The target, ribonuclease VapC from Alphaproteobacteria: MADRLLLDTCAMIWLSQGEPVADAAMAAIDAVEAAGEPISLSVMSAWELGLLVATGRIASTKPPLRWFQDFVAAADVTVEAVTADILIASSCLPAPVHGDPMDRILIATAREHDLTIVTRDRAILAYGEAGHVRTLAC

The starting antibody Fv: VH: QVQLVQSGAEVKKPGASVKVSCKASGYILSFDDIHWVRQAPGQGLEWMGYIRFLSGKTKYNEKFKGKATMTSDTSASTAYMELSSLRSDDTAVYYCARHNLARGLALQYWGQGTTVTVSS VL: DIVMTQSPSTLSASVGDRVTITCKASQSISDWLAWYQQKPGKAPKLLISDATTLQSGVPSRFSGSGSGTEFTLTISSLQPDDFATYFCQQYYSKPYTFGQGTKLEIK

A model of the two together, with the target as the first chain:
Amino acid sequence: MADRLLLDTCAMIWLSQGEPVADAAMAAIDAVEAAGEPISLSVMSAWELGLLVATGRIASTKPPLRWFQDFVAAADVTVEAVTADILIASSCLPAPVHGDPMDRILIATAREHDLTIVTRDRAILAYGEAGHVRTLAC
Amino acid sequence: QVQLVQSGAEVKKPGASVKVSCKASGYILSFDDIHWVRQAPGQGLEWMGYIRFLSGKTKYNEKFKGKATMTSDTSASTAYMELSSLRSDDTAVYYCARHNLARGLALQYWGQGTTVTVSS
Amino acid sequence: DIVMTQSPSTLSASVGDRVTITCKASQSISDWLAWYQQKPGKAPKLLISDATTLQSGVPSRFSGSGSGTEFTLTISSLQPDDFATYFCQQYYSKPYTFGQGTKLEIK
């Protein structure tokens, strides 16, 4: 049985560049693909990618928008919108309170759509251990 | 360096089937797709579909659904395309091709082609 | 299906000529367009991706332009090695489709 997955921005970057990710995350991705289910990505990942390139935190041989679009097309992903419902939910997440606004939006997106977050972010993984969202370390 | 090496030419009679192989060298990624493209004699190029190498996910051009079956063998780094119920108008060169996602979705790497001839 | 229509079907030109091949899409494909060169008995070779991006190892006399529905491949000064058939291809939506090809013959 394949969980429906939501990639964080770093997972998208690593997968698009062929960088190693944990075997469990790779297996989950392959299972979702084999079941014909879409992988999800928040539209906020476009903003984060753009910022990472603009600030020199990562190098890119193509414009960040093109990088995002190529990945979406290649992986047949569903791009999840950041709606008012998600934004308000992100402000009202169960305690303990997660501080980073971007992480909160990602968590709220996953909760809204019943998705498992694929991430290495320790704060998101800890929030998942508390039972407030499903997570998968990558 | 990425290379795609295809199986050799085939001569078949109508009604038979043929299985063309495409061996990929180099590293295989989660979203690496092997595309199949056909070219009939003196004709243009025709996209047949792709297989996602690691997951086995396929997408077919509807024109070839039921005619072509794409599979992959990850342990052998090889993609296959089987053509069934061959007819004379299936005579063509069949190419495998792949993109490099880091550089975009255009088909950067092509196999040498496999000629399939269907004659009575 | 998005239909890709190339013109002309055959083009005769001399070494040193400026050559232009056009490709028209039946609907907007933004810039999701590639150009390939194919010589007899050989696999296609990618020249240009994303309408305008020249591939590594492709001579600078090749250029691509256009967006939306109309696209152009230009060879600024034709060389004997450029004698080939050229195809455009859209990868905006599946099924991916190719133009019918333009055969470039040297006079």

HC and LC mark the binder's heavy and light chains, and numbering runs sequentially along each chain. The site was mostly helical. HC Phe31 sat in a hydrophobic patch around target Leu15, Ile29, Ile39 and Phe71, while HC Leu101 lay against target Ser16, Asp70, Phe71 and Ala74. CDR-H2 faced the target's acidic Glu33 and Asp76, and the LC gathered around target Arg66. All structures and binding effects here are a model's predictions, not measurements. Each variant was compared with the parent sequence, meaning the best design up to that point.

The HC L101W swap was predicted to hurt binding. In CDR-H3, tryptophan kept leucine's contacts, reached target Trp67 and hydrogen-bonded to the target Ser16 backbone. However, HC Phe31 lost target Ile29 and Ile39, suggesting that the larger ring was accommodated at the expense of hydrophobic packing elsewhere.

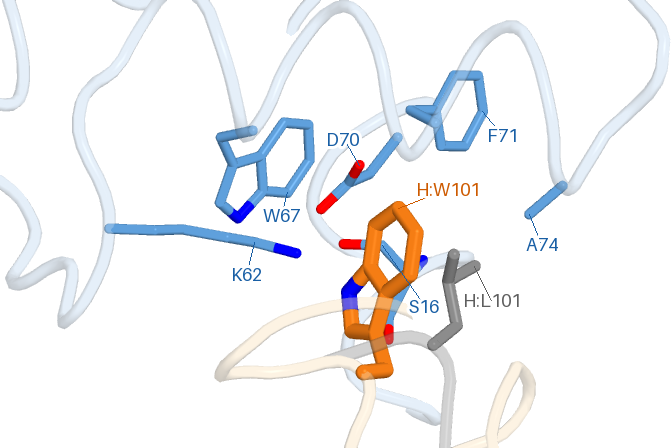
HC L101W, with the old side chain gray, the new one orange and target residues, including Ser16, Trp67 and Phe71, blue. Throughout, dashed lines are the polar contacts of just the one model drawn; the text counts only contacts that most of the models share.

HC A102L + LC W32Y probably made no real difference to modelled affinity. HC Leu102 rested against target Gln17 but lacked alanine's backbone hydrogen bond to target Lys62. In CDR-L1, tyrosine kept target Arg66 and gave up Gln69 and Ala73. HC Lys57 gained a salt bridge to target Glu33, so gains and losses may have cancelled. Neither swap was kept.

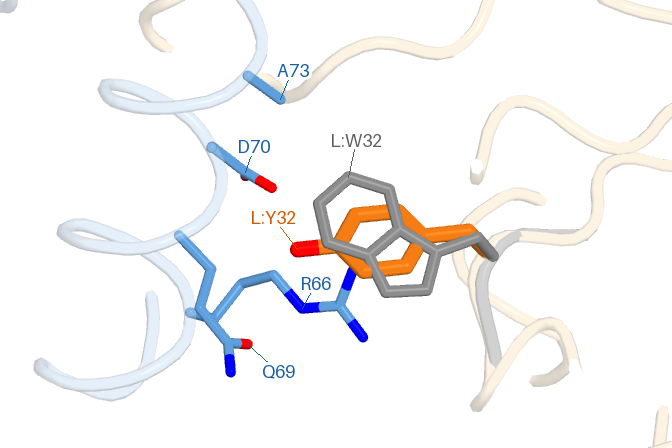
LC W32Y beside target Arg66, Gln69, Asp70 and Ala73.

With HC L101N + HC R103Y installed, the Fv was predicted to be a far inferior binder. It could not be placed reliably on the target. HC Arg103 had only grazed target Lys62, whereas HC Leu101 was well packed, making polar asparagine the likelier culprit, though neither swap was tested alone.

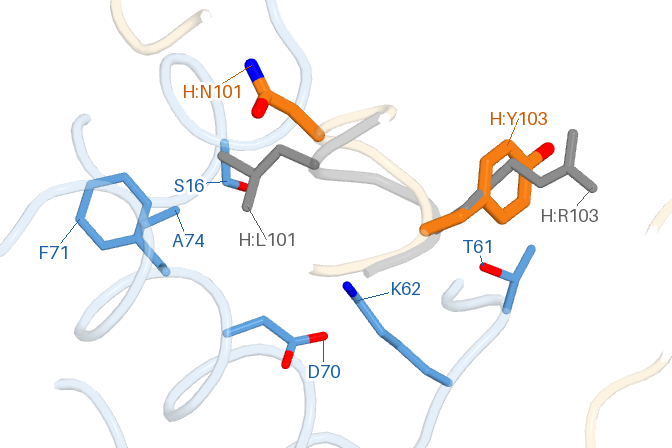
HC L101N + HC R103Y near target Ser16, Lys62, Asp70 and Phe71.

For computed binding, HC R52Y was highly detrimental. This CDR-H2 arginine had formed a salt bridge with target Glu33 and a hydrogen bond to the target Ala74 backbone. The variant's position was too uncertain to interpret, but a rigid, neutral ring presumably could not do both jobs.

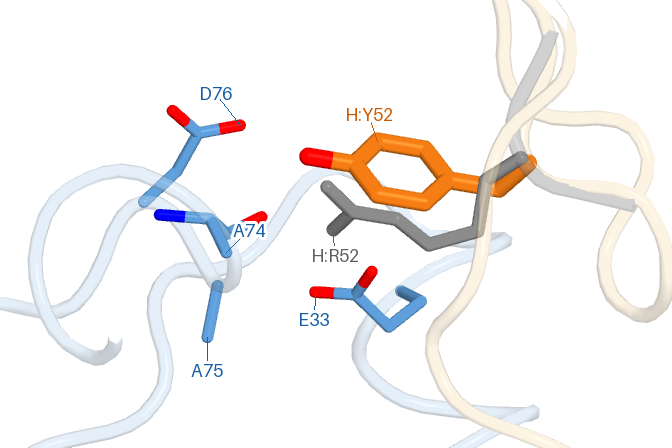
HC R52Y laid onto the parent's pose, with target Glu33, Ala74 and Asp76.

HC L29G probably left the Fv binding more tightly, according to the prediction. Leucine in CDR-H1 had leaned on target Gly18, while glycine made no lasting contact, so the contacts did not explain the gain. Less bulk or a freer backbone may have helped the loop settle. This variant became the parent sequence.

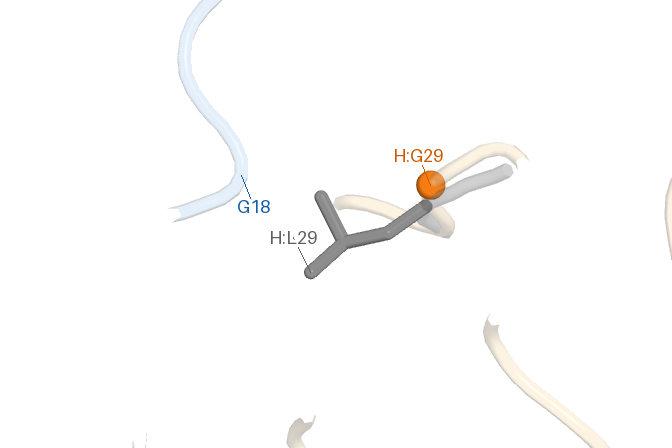
HC L29G beside target Gly18.

Predicted affinity after HC Y27L stood about level with that of the parent sequence. Tyrosine had rested on target Gly18, which leucine only brushed, and HC Phe31 picked up target Glu33. The ring at this CDR-H1 position seemed dispensable, but the swap was not kept.

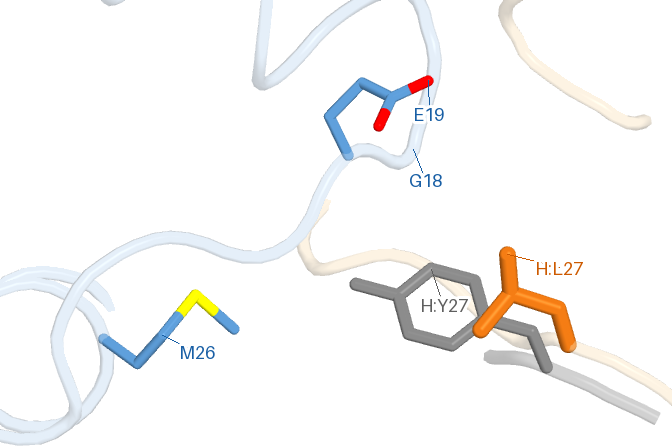
HC Y27L with target Gly18, Glu19 and Met26.

The LC T52S swap was neutral for modelled binding and was set aside. Neither residue engaged the target steadily from this CDR-L2 position, so losing a methyl group plausibly mattered little.

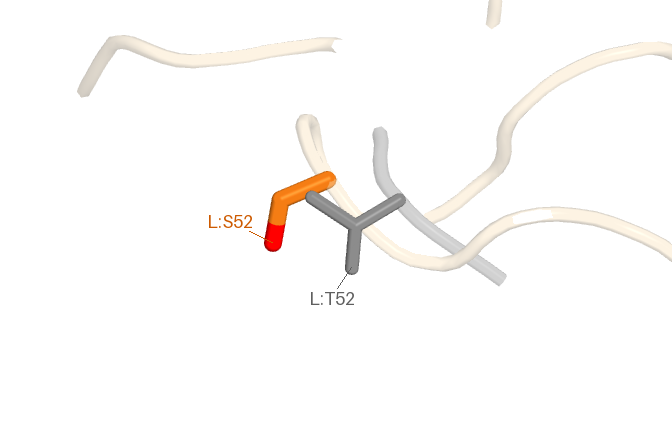
LC T52S, with no target residue close enough to draw.

My read on HC Y50F was no real difference in predicted affinity. In the parent sequence, this CDR-H2 tyrosine only skimmed target Asp76, so its hydroxyl apparently contributed little. Phenylalanine lost that touch, while HC Phe31 added contact with target Glu33. Tyrosine stayed.

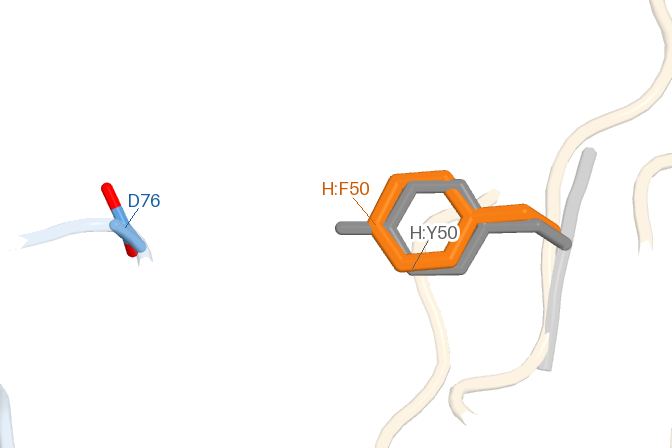
HC Y50F beside target Asp76.

With HC A102L + LC W32Y installed again, now alongside HC Gly29, the modelled binder proved far inferior. LC Tyr32 again held only target Arg66. HC Ala102 had lightly touched target Ser16 and Lys62; leucine pressed against target Ser16 and Gln17, and neighbouring HC Leu101 lost target Asp70. The added bulk may have unseated CDR-H3. A pair tolerated in one background had not transferred to the next.

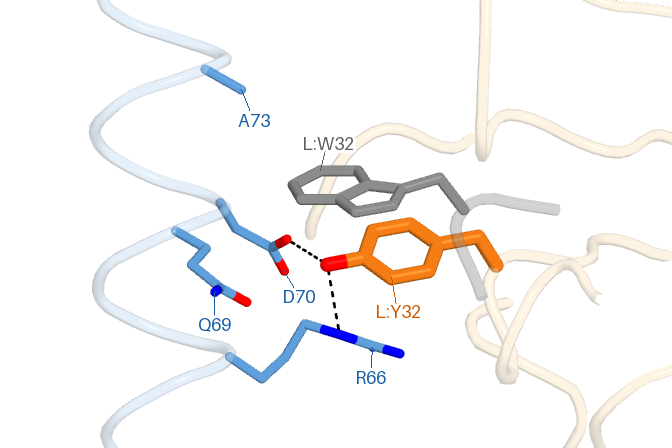
LC W32Y with target Arg66, Gln69, Asp70 and Ala73.

For predicted binding, HC F31S was severely detrimental. Phenylalanine had reached from CDR-H1 in among target Leu15, Ile29, Ile39, Phe71 and Ala75. No dependable arrangement emerged with serine, which was presumably too small and polar to anchor the Fv in that hydrophobic patch.

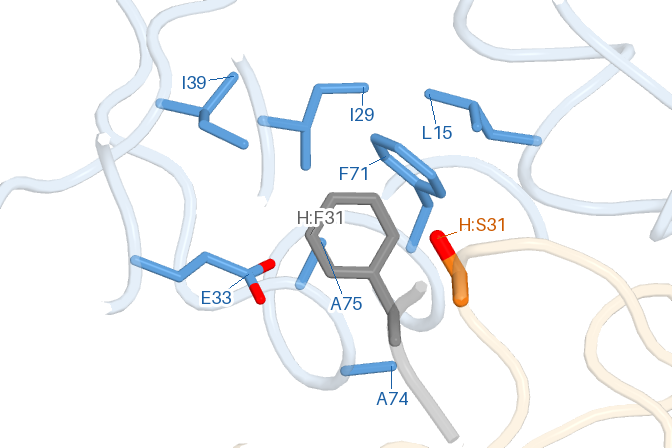
HC F31S among target Leu15, Ile29, Ile39, Phe71 and Ala75.

HC L105I + LC D50K was expected to leave the Fv binding far less tightly. In CDR-H3, isoleucine lost leucine's packing against target Asp70 and Ala74. The LC charge reversal removed a salt bridge to target Arg66 and put lysine near the similarly positive target Lys62. The Fv shifted, gaining CDR-H1 hydrogen bonds to target Ile29 and Asp30, while HC Phe31 left target Phe71 and HC Leu101 left target Ser16. Either swap could have been responsible.

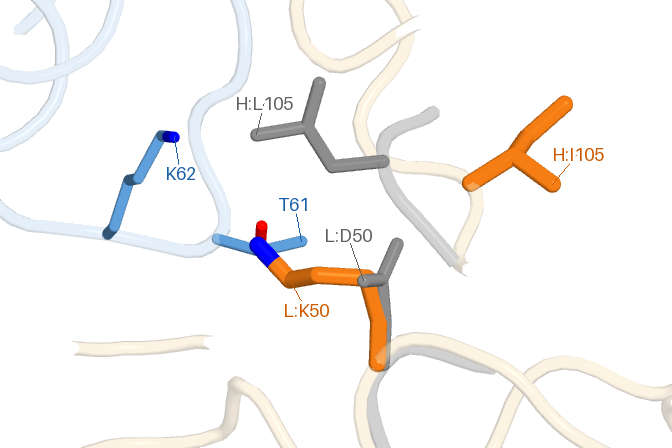
HC L105I + LC D50K near target Thr61 and Lys62, with the old binder laid onto the new pose.

Computed affinity after HC R52K + LC D31P stood far below that of the parent sequence, and the complex could not be modelled with confidence. Lysine kept the charge but may have been unable to span target Glu33 and Ala74 as arginine had. Proline removed the acid that paired with target Arg66 and could have distorted CDR-L1. Their effects could not be separated.

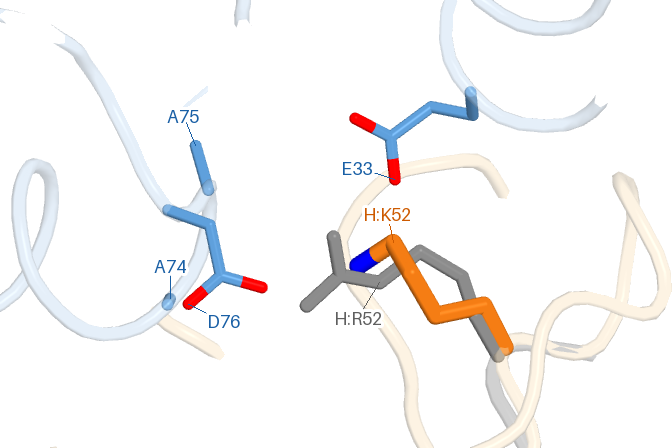
HC R52K laid onto the parent's pose, with target Glu33, Ala74 and Asp76.

The LC D50E swap was predicted to be neutral and was not carried forward. Glutamate still lay against target Arg66 and near the like-charged target Asp70, but lost aspartate's salt bridge, while HC Phe31 gained target Glu33. That particular bridge therefore seemed inessential.

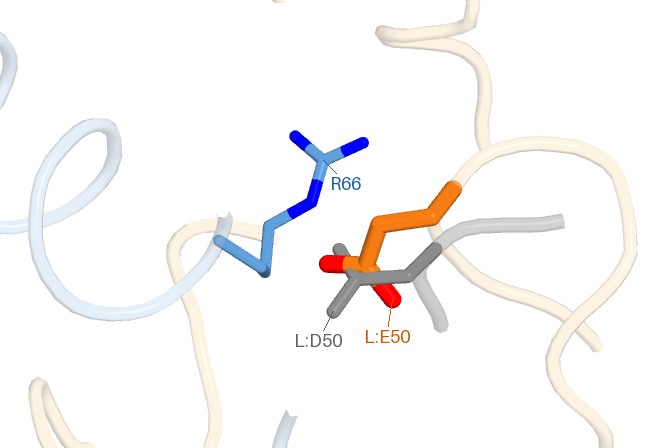
LC D50E beside target Arg66.

LC W32Y alone probably made no real difference to computed affinity, and tryptophan stayed. The smaller ring kept target Arg66 while shedding Gln69 and Ala73. This pointed to HC A102L, alone or in combination, as the source of the pair's large loss on this same parent sequence.

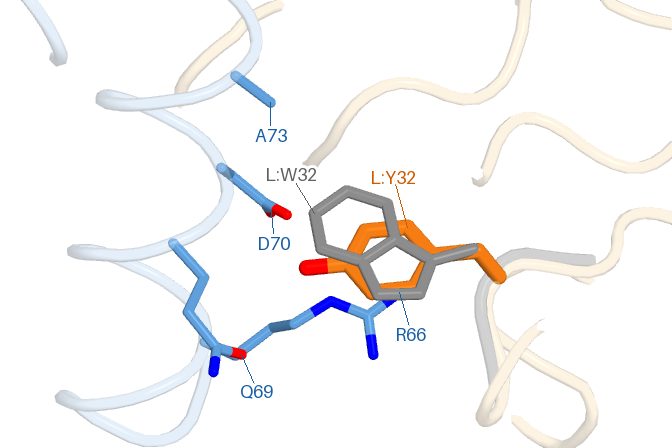
LC W32Y near target Arg66, Gln69, Asp70 and Ala73.

With HC S30A + HC H99K installed, the Fv was predicted to be a superior binder. HC Ser30 had touched target Met26; alanine instead nestled against target Ile29, Asp30 and Glu33, its backbone hydrogen-bonding to that aspartate. In CDR-H3, lysine reached target Ala74 and bonded to its backbone, where histidine had made no steady contact. These and further CDR-H1 hydrogen bonds apparently outweighed HC Phe31 losing target Phe71 and HC Lys57 losing target Asp76. Both swaps entered the parent sequence, with neither individually credited.

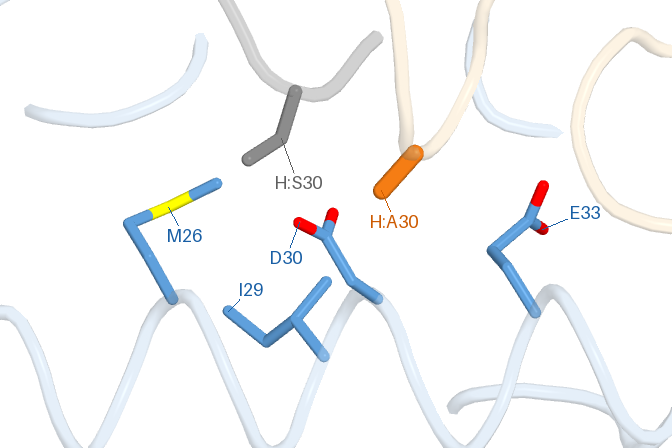
HC S30A with target Met26, Ile29, Asp30 and Glu33.

Predicted affinity after HC L54R stood above that of the parent sequence. This CDR-H2 leucine had lain against target Asp30, Glu33 and Ala34, a largely acidic surface. Arginine formed a salt bridge with target Asp30 and stretched along Met26, likely a better chemical match. CDR-H1 gave up its hydrogen bonds to target Asp30, but HC Phe31 regained target Phe71. The swap was kept.

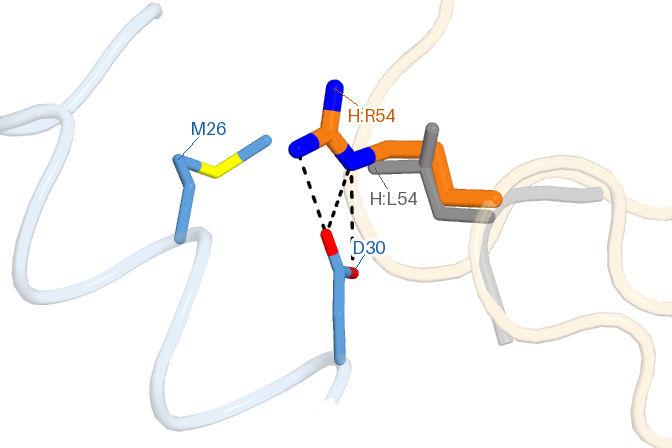
HC L54R near target Met26 and Asp30, with the old binder laid onto the new pose.

The best design carried L29G + S30A + L54R + H99K, all in the HC, and was predicted to bind far better than the start, with a confidently modelled interface: VH: QVQLVQSGAEVKKPGASVKVSCKASGYIGAFDDIHWVRQAPGQGLEWMGYIRFRSGKTKYNEKFKGKATMTSDTSASTAYMELSSLRSDDTAVYYCARKNLARGLALQYWGQGTTVTVSS VL: DIVMTQSPSTLSASVGDRVTITCKASQSISDWLAWYQQKPGKAPKLLISDATTLQSGVPSRFSGSGSGTEFTLTISSLQPDDFATYFCQQYYSKPYTFGQGTKLEIK

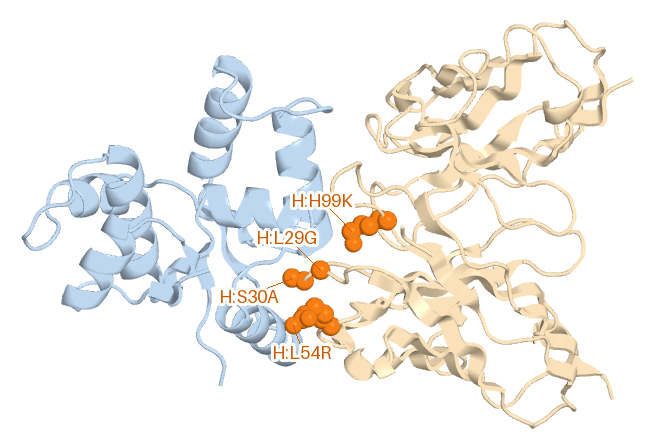
The final complex, with the target pale blue, the binder pale orange and side chains that differ from the start as orange spheres.

Overall, the predictions favoured hydrophobic anchors flanked by complementary charges. The apparent anchors were aromatic HC Phe31 in the target's hydrophobic patch and medium-sized HC Leu101, which shared target Asp70 and Ala74 with HC Leu105. The target's acidic Asp30, Glu33 and Asp76 suited a basic CDR-H2 bearing HC Arg52, Arg54 and Lys57. Target Arg66 suited acids at LC 31 and 50, with either tryptophan or tyrosine at LC 32. Glycine was preferred at HC 29, as were HC Ala30 and Lys99 together.

The predictions argued against a small polar residue at HC 31, extra bulk at HC 101 and replacing HC Arg52. Paired swaps also cast suspicion on a polar HC 101, leucine at HC 102 once HC Gly29 was present, isoleucine at HC 105 and removal of the LC acids.